Minibinder substitutions against 2,3,4,5-tetrahydropyridine-2,6-dicarboxylate N-acetyltransferase

The site on this bacterial enzyme posed the problem of covering a largely hydrophobic helical surface while accommodating the charged side chains scattered around it. The starting design, a 94-residue minibinder, approached it with its second and third helices. All structures and binding effects here are computed estimates and have not been confirmed by experiment.

Target sequence: MIKRLFLKLTFHILKTFLKPLDGRMPRFYMMGYNFILKMVGVKMNGLPRYISTQVRFDDFNKIYLSERVVISEKVILLTHDYSLTTGLIALNKKPDTDLAFKKEIHIGRNVFIGMGAIIMPGTIIHDNVVIGAGSVVRGTIDSDAVVIGNPAQIIGKLTEKALRWEQHMESSLIKKDRI

Starting binder sequence: GEFDRERYEELVREQDRQVERLERRSRNPEAARLLRRLLDILVEAFTANAEETARLARREGGDAGVDFFEFFVILILRLLTGLLIRFFASLVSS

Computed backbone of the complex, before any changes:
């Protein structure tokens, strides 16, 4: 208990030192953020491309991130759900304490999670997925998908949509950042 | 450009010596034990991830990436341990 609380406090302090690098030195920003996320227990397979300091993490040690993941600001990664207690009370049960489901979140390689999305406990997102802004995602999302909504629905294959996007890249206004 | 493990380990030993000196002068053994525990937690967390992150930093940014990571880790560990020691100094030294 004390170790977890101390490292969480340390994590929030260190985020303050990272904020000036956000947007100015994205590669170094993410190397530093990767380090402090691993320090507090987030599991990594490779280096995420970008995670906003405004992302909210529930249980760090139940979150698995992979290479080239992008998590936009105000995304919430939920790993516990106390609604179980409310349900038990509605069934006229009297639990001694509040009870929660605790489930992992797994995010595969090359996943983009749009601003304000909510990732529910137990969600598994496979490789090459785009989650639209504000989506509420649960369950398993297979590879090569674009997903939007609440509840989130697959609206197409990412590779198919990317081909259409590529056909329109002759537009001179496409911003390019280092991959 | 290579992560300087010797420099990192010397930093860790320096912080350990500072805490050890405070422990010997302590008039509050419970505070001294907490300080030691928090230092050990911090050092363990930093050490466990430093080499893996250095490899990723080299992959992504070569020598400059490793140099930045080394600077970041050393600076942050020194700042955090310094704050920890200063916060506890009056509790364990008086």
């Amino acid at each position: 208990m004390i170790k977890r609380l101390f490292l969480k406090l340390t994590f929030h302090i260190l985020k303050t030192f990272l904020k000036p690098l956000d947007g100015r030195m994205p590669r170094f920003y993410m190397m530093g953020y990767n380090f402090i996320l691993k320090m507090v227990g987030v599991k990594m397979n490779g280096l995420p491309r970008y995670i906003s300091t405004q992302v909210r993490f529930d249980d760090f040690n139940k979150i698995y991130l992979s290479e080239r993941v992008v998590i936009s600001e105000k995304v919430i990664l939920l790993t516990h759900d106390y609604s179980l207690t409310t349900g038990l009370i509605a069934l006229n049960k009297k639990p001694d304490t509040d009870l929660a489901f605790k489930k992992e979140i797994h995010i595969g390689r090359n996943v983009f999670i749009g601003m304000g999305a909510i990732i529910m406990p137990g969600t598994i997102i496979h490789d090459n997925v785009v989650i639209g802004a504000g989506s509420v995602v649960r369950g398993t999302i297979d590879s090569d998908a674009v997903v939007i909504g609440n509840p989130a629905q697959i609206i197409g294959k990412l590779t198919e949509k990317a081909l259409r996007w590529e056909q329109h890249m002759e537009s001179s206004l496409i911003k390019k950042d280092r991959i | 450009g290579e992560f300087d493990r010797e420099r990192y380990e010397e930093l860790v030993r320096e912080q350990d010596r500072q805490v050890e000196r405070l422990e010997r002068r302590s008039r509050n053994p419970e505070a001294a034990r907490l300080l030691r525990r928090l230092l050990d937690i911090l050092v363990e967390a930093f050490t466990a991830n430093a080499e893996e992150t250095a490899r990723l930093a080299r992959r992504e940014g070569g020598d400059a990436g490793v140099d930045f990571f080394e600077f970041f880790v050393i600076l942050i560990l020194r700042l955090l341990t310094g704050l920890l020691i200063r916060f506890f100094a009056s509790l364990v030294s008086s």

Every substitution was in the binder. Each variant was made from, and compared with, the working design, meaning the best one up to that point.

The Glu52→Gln/Leu80→Pro variant was predicted to bind far less tightly than the working design. Glu52, in helix 2, had formed a salt bridge with target Lys38, and Leu80, in helix 3, had rested against target Thr10 and Leu14. No reliable pose emerged, but glutamine lacks the charge and proline may have disrupted the helix.

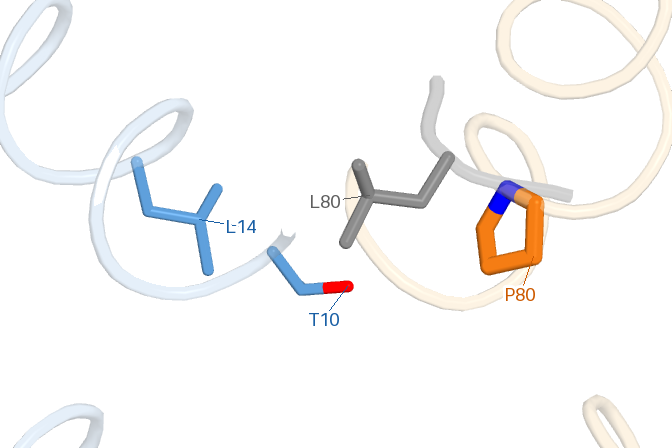
Leu80→Pro laid onto the earlier pose near target Thr10 and Leu14, with the old side chain gray, the new one orange and target residues blue. Each close-up shows one of several predicted models, with close polar atoms joined by dashes; the description keeps to bonds found in a majority of the models.

Carrying Asn49→Leu/Phe68→Leu, the binder was expected to bind much worse. Asn49 in helix 2 had lain against target Phe35 and Lys38, and Phe68 in helix 3 against target Phe28. The variant's placement was uncertain, leaving crowding at 49 and loss of aromatic packing at 68 as possible causes.

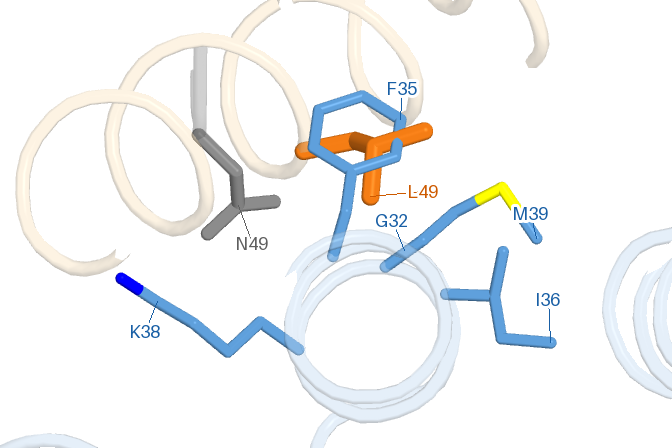
Asn49→Leu laid onto the earlier pose near target Phe35, Lys38 and Met39.

Leu42→Ile/Glu52→Pro/Phe68→Gln/Phe72→Tyr likely disfavored complex formation strongly, according to the model. Leu42 in helix 2 had touched target Phe6, and Phe72 in helix 3 had met target Leu18, Gly32 and Ile36. Without a dependable pose, a mid-helix proline could not be separated from added polarity at two hydrophobic contacts.

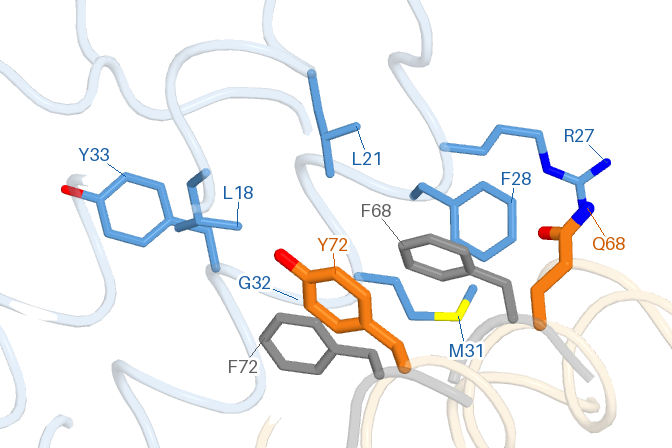
Phe72→Tyr and Phe68→Gln near target Leu18, Phe28 and Gly32.

For the binder carrying Arg37→Trp/Glu60→Asp, the computed association was disfavored relative to the working design. In helix 2, Arg37 had contacted target Ile2, while Glu60 lay on target Leu47, close to the like-charged target Glu67. Aspartate kept that charge with less reach, although the new pose was too uncertain to explain the result.

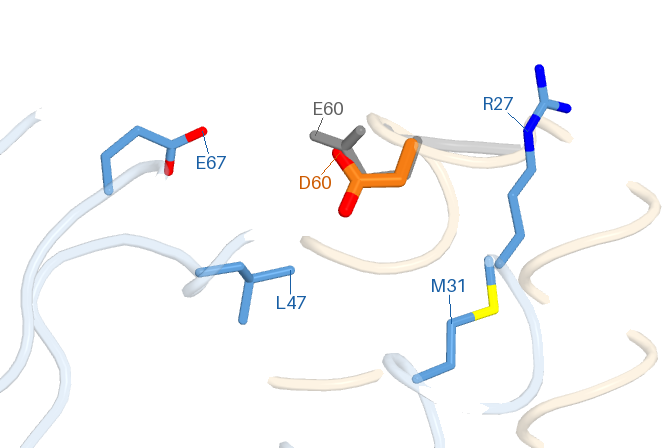
Glu60→Asp near target Leu47 and Glu67.

The Leu34→Thr/Leu42→Lys variant was predicted to bind far less tightly. Leu34, in helix 2, had only grazed target Ile2, whereas Leu42 had packed against target Phe6. The model could not place the variant with confidence, but a charge at that hydrophobic contact was a plausible liability.

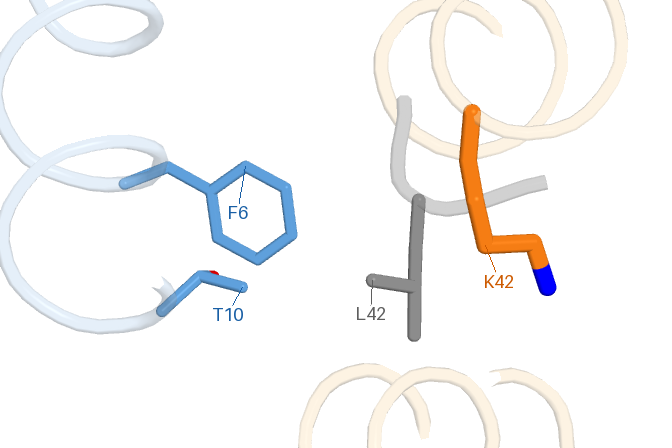
Leu42→Lys near target Phe6 and Thr10.

Carrying Asn49→Met/Glu52→Gln, the binder was expected to bind much worse. Both original residues had contacted target Lys38. No trustworthy pose resulted, though a longer side chain beside target Phe35, the lost charge pair, or both could have been responsible.

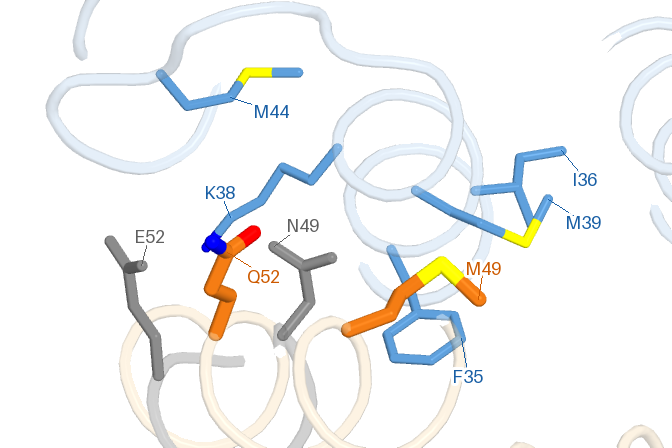
Asn49→Met and Glu52→Gln laid onto the earlier pose near target Phe35, Lys38 and Met39.

Arg37→Asn/Ile41→Val/Phe68→Ala/Ile76→Val likely disfavored complex formation in the model. Ile41 in helix 2 had spanned target Lys3, Phe6 and Leu7, and Ile76 in helix 3 had met target Leu14. All four side chains shrank, suggesting lost packing, but the pose remained unresolved. The starting design was still the working design.

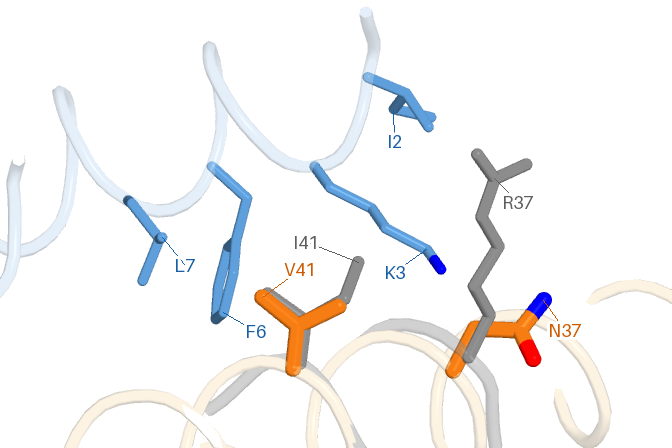
Ile41→Val and Arg37→Asn near target Ile2, Lys3, Phe6 and Leu7.

For the binder carrying Glu52→Val/Leu79→Phe/Leu80→Tyr, the computed association was favored over the working design. In helix 3, Phe79 packed against target Phe17, which leucine had only brushed. Tyr80 reached target Phe6, Thr10 and Ile13 and hydrogen-bonded to Thr10, while binder Phe46 picked up target Leu14. The larger rings apparently outweighed the salt bridge that Val52 gave up. All three substitutions were carried forward.

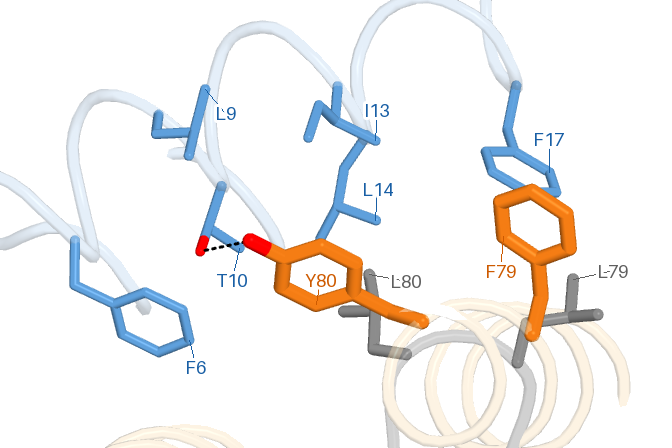
Leu80→Tyr and Leu79→Phe near target Phe6, Thr10, Ile13 and Phe17.

The Asn49→Ala/Val52→Glu variant was predicted to bind more tightly. Glu52 restored the salt bridge to target Lys38, and Ala49 added target Met39 to its contacts with Phe35 and Lys38. Binder Phe72 also gained target Phe17, and Tyr80 gained target Leu14. A small residue at 49 may have let the helices settle closer, consistent with the poorer leucine and methionine variants, although its effect was not isolated. This became the working design.

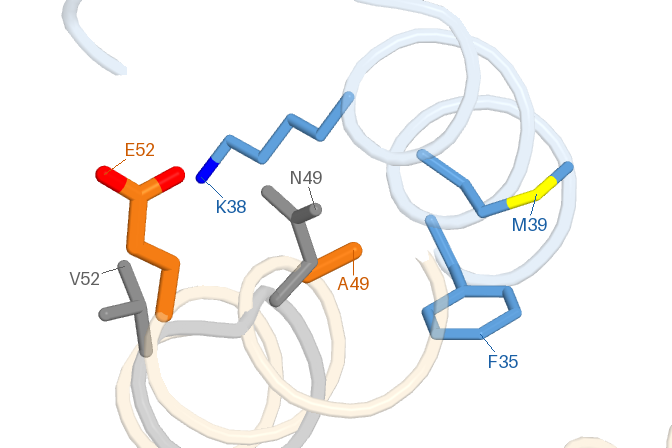
Asn49→Ala and Val52→Glu near target Phe35, Lys38 and Met39.

Carrying Ala45→Val/Glu60→Gln, the binder was expected to bind better. In helix 2, Val45 reached both target Leu7 and Met39, where alanine had by then touched only Met39. Gln60 kept target Leu47, added target Met31 and removed the negative charge near target Glu67. Fuller packing and reduced repulsion may both have contributed, and both substitutions were kept.

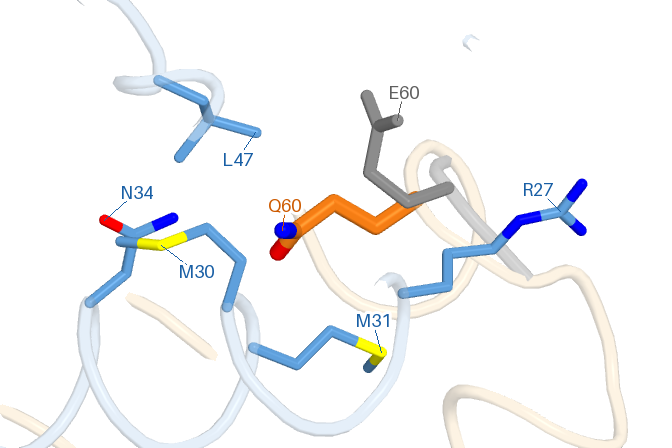
Glu60→Gln near target Met31 and Leu47.

Leu42→Glu/Leu75→Asn likely disfavored complex formation strongly, as modelled. Glu42 still lay against target Phe6, putting a carboxylate on a nonpolar ring, probably at a cost in desolvation. Asn75 in helix 3 lost the contact leucine had made with target Phe17.

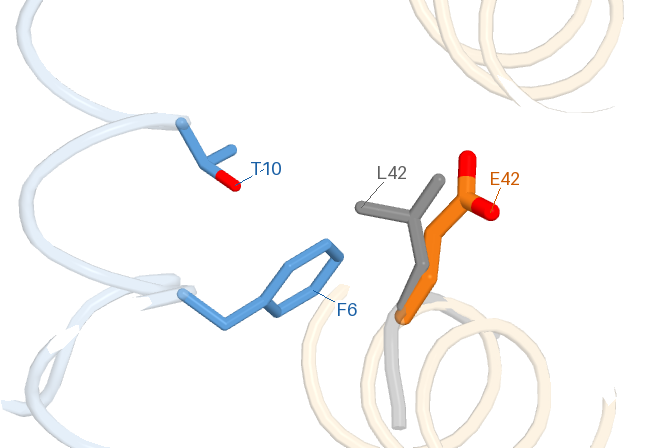
Leu42→Glu near target Phe6 and Thr10.

For the binder carrying Phe46→Arg/Leu56→Phe, the computed association was heavily disfavored. In helix 2, Phe46 had sat among target Leu14, Phe35 and Met39, and Leu56 against target Leu47. No reliable pose was found, but arginine seemed poorly suited to such oily surroundings.

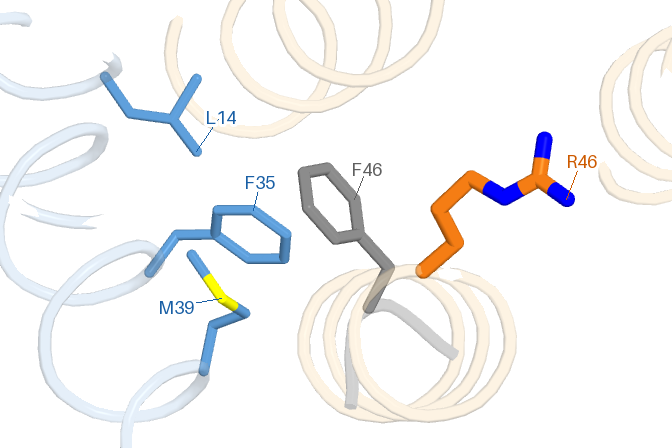
Phe46→Arg laid onto the earlier pose near target Leu14, Phe35 and Met39.

The Leu42→Ala/Phe46→Tyr variant was predicted to bind far less tightly. Its placement was doubtful. Alanine would have covered less of target Phe6, and tyrosine could have buried an unpaired hydroxyl in the hydrophobic cluster around position 46.

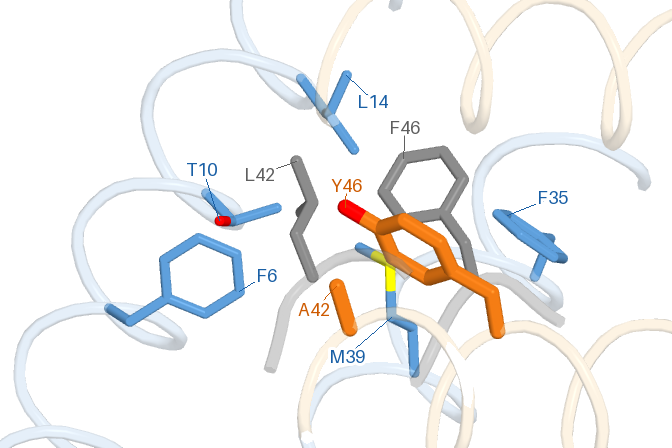
Phe46→Tyr and Leu42→Ala near target Phe6, Leu14, Phe35 and Met39.

Carrying Arg37→Ala/Tyr80→Phe, the binder was expected to bind much worse. Ala37 no longer reached target Ile2. Phe80 kept target Ile13 and Leu14 but lost Phe6 and Thr10, including the hydrogen bond. The pose shifted, creating some packing along helix 2 but breaking the Glu52 salt bridge and the contacts of Gln60 with target Met31 and Phe68 with target Leu21. The tyrosine hydroxyl may have helped hold this pose, though it was not tested alone.

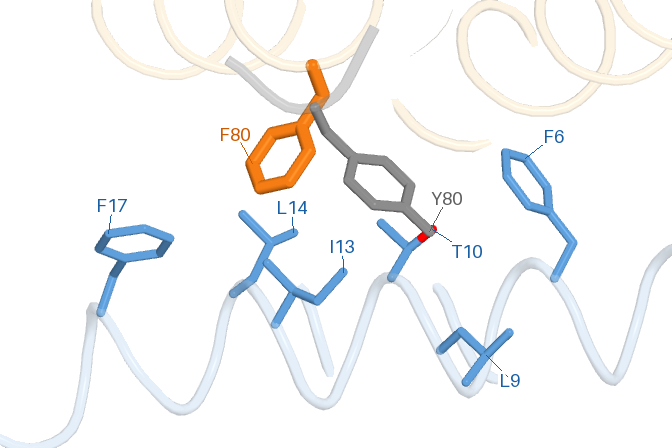
Tyr80→Phe near target Phe6, Thr10, Ile13 and Leu14.

Ala32→Ile/Ala48→Lys/Gly61→Asp/Leu75→Phe likely favored complex formation, according to the model. Asp61, at the end of helix 2, hydrogen-bonded through its backbone to target Arg27, which glycine had scarcely touched. Positions 32 and 48 made no lasting target contact before or after, and Phe75 lost target Phe17. Binder Ile41, Phe46 and Ala50 gained target Leu7, Thr10 and Phe35, respectively, while Arg37, Phe46 and Gln60 lost target Ile2, Leu14 and Met31. These mixed changes did not clearly explain the gain. All four substitutions were kept.

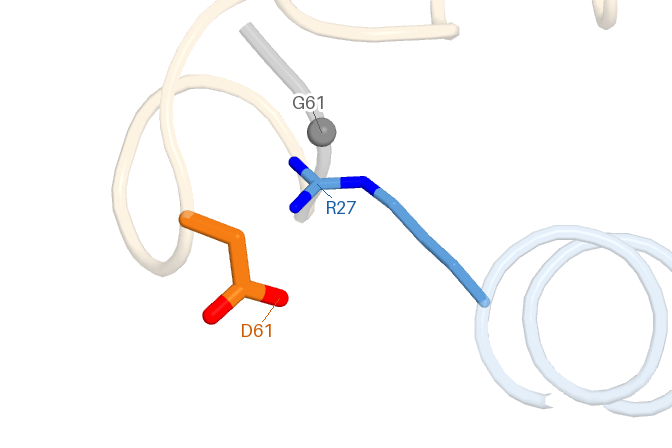
Gly61→Asp near target Arg27, with the old binder laid onto the new pose.

This was the best design overall, with a confidently modelled interface and predicted binding far better than at the start.

Final binder sequence: GEFDRERYEELVREQDRQVERLERRSRNPEAIRLLRRLLDILVEVFTKAAEETARLARRQDGDAGVDFFEFFVIFILRFYTGLLIRFFASLVSS

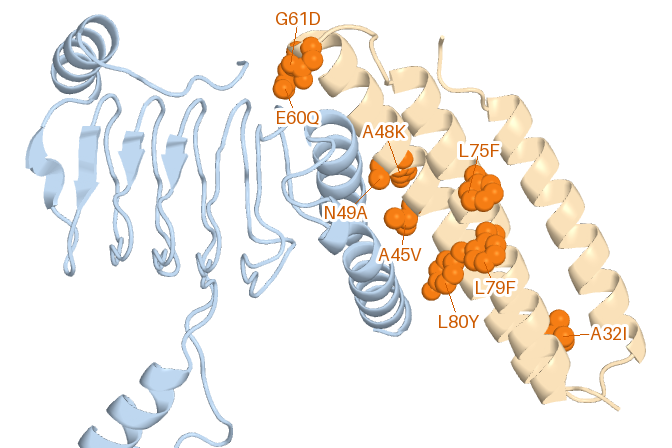
The final complex, with the target pale blue, the binder pale orange and side chains that differ from the start as orange spheres.

Taken together, the predictions favored a hydrophobic core, with binder Leu38, Ile41, Leu42 and Val45 over target Phe6 and Leu7, Phe46, Phe69 and Val73 around target Phe35, and Phe68 and Phe72 on target Phe28. They favored a small residue at 49 and a tyrosine at 80 able to hydrogen-bond to target Thr10. Around the rim, the preferred design had Glu52 opposite target Lys38, neutral Gln60 near target Glu67, and the backbone of residues 61, 62 and 64 meeting target Arg27. Although the substitutions were only tested in groups, the predictions argued against helical prolines, charged or polar groups at 42 and 46, longer side chains at 49, and giving up the aromatic ring at 68.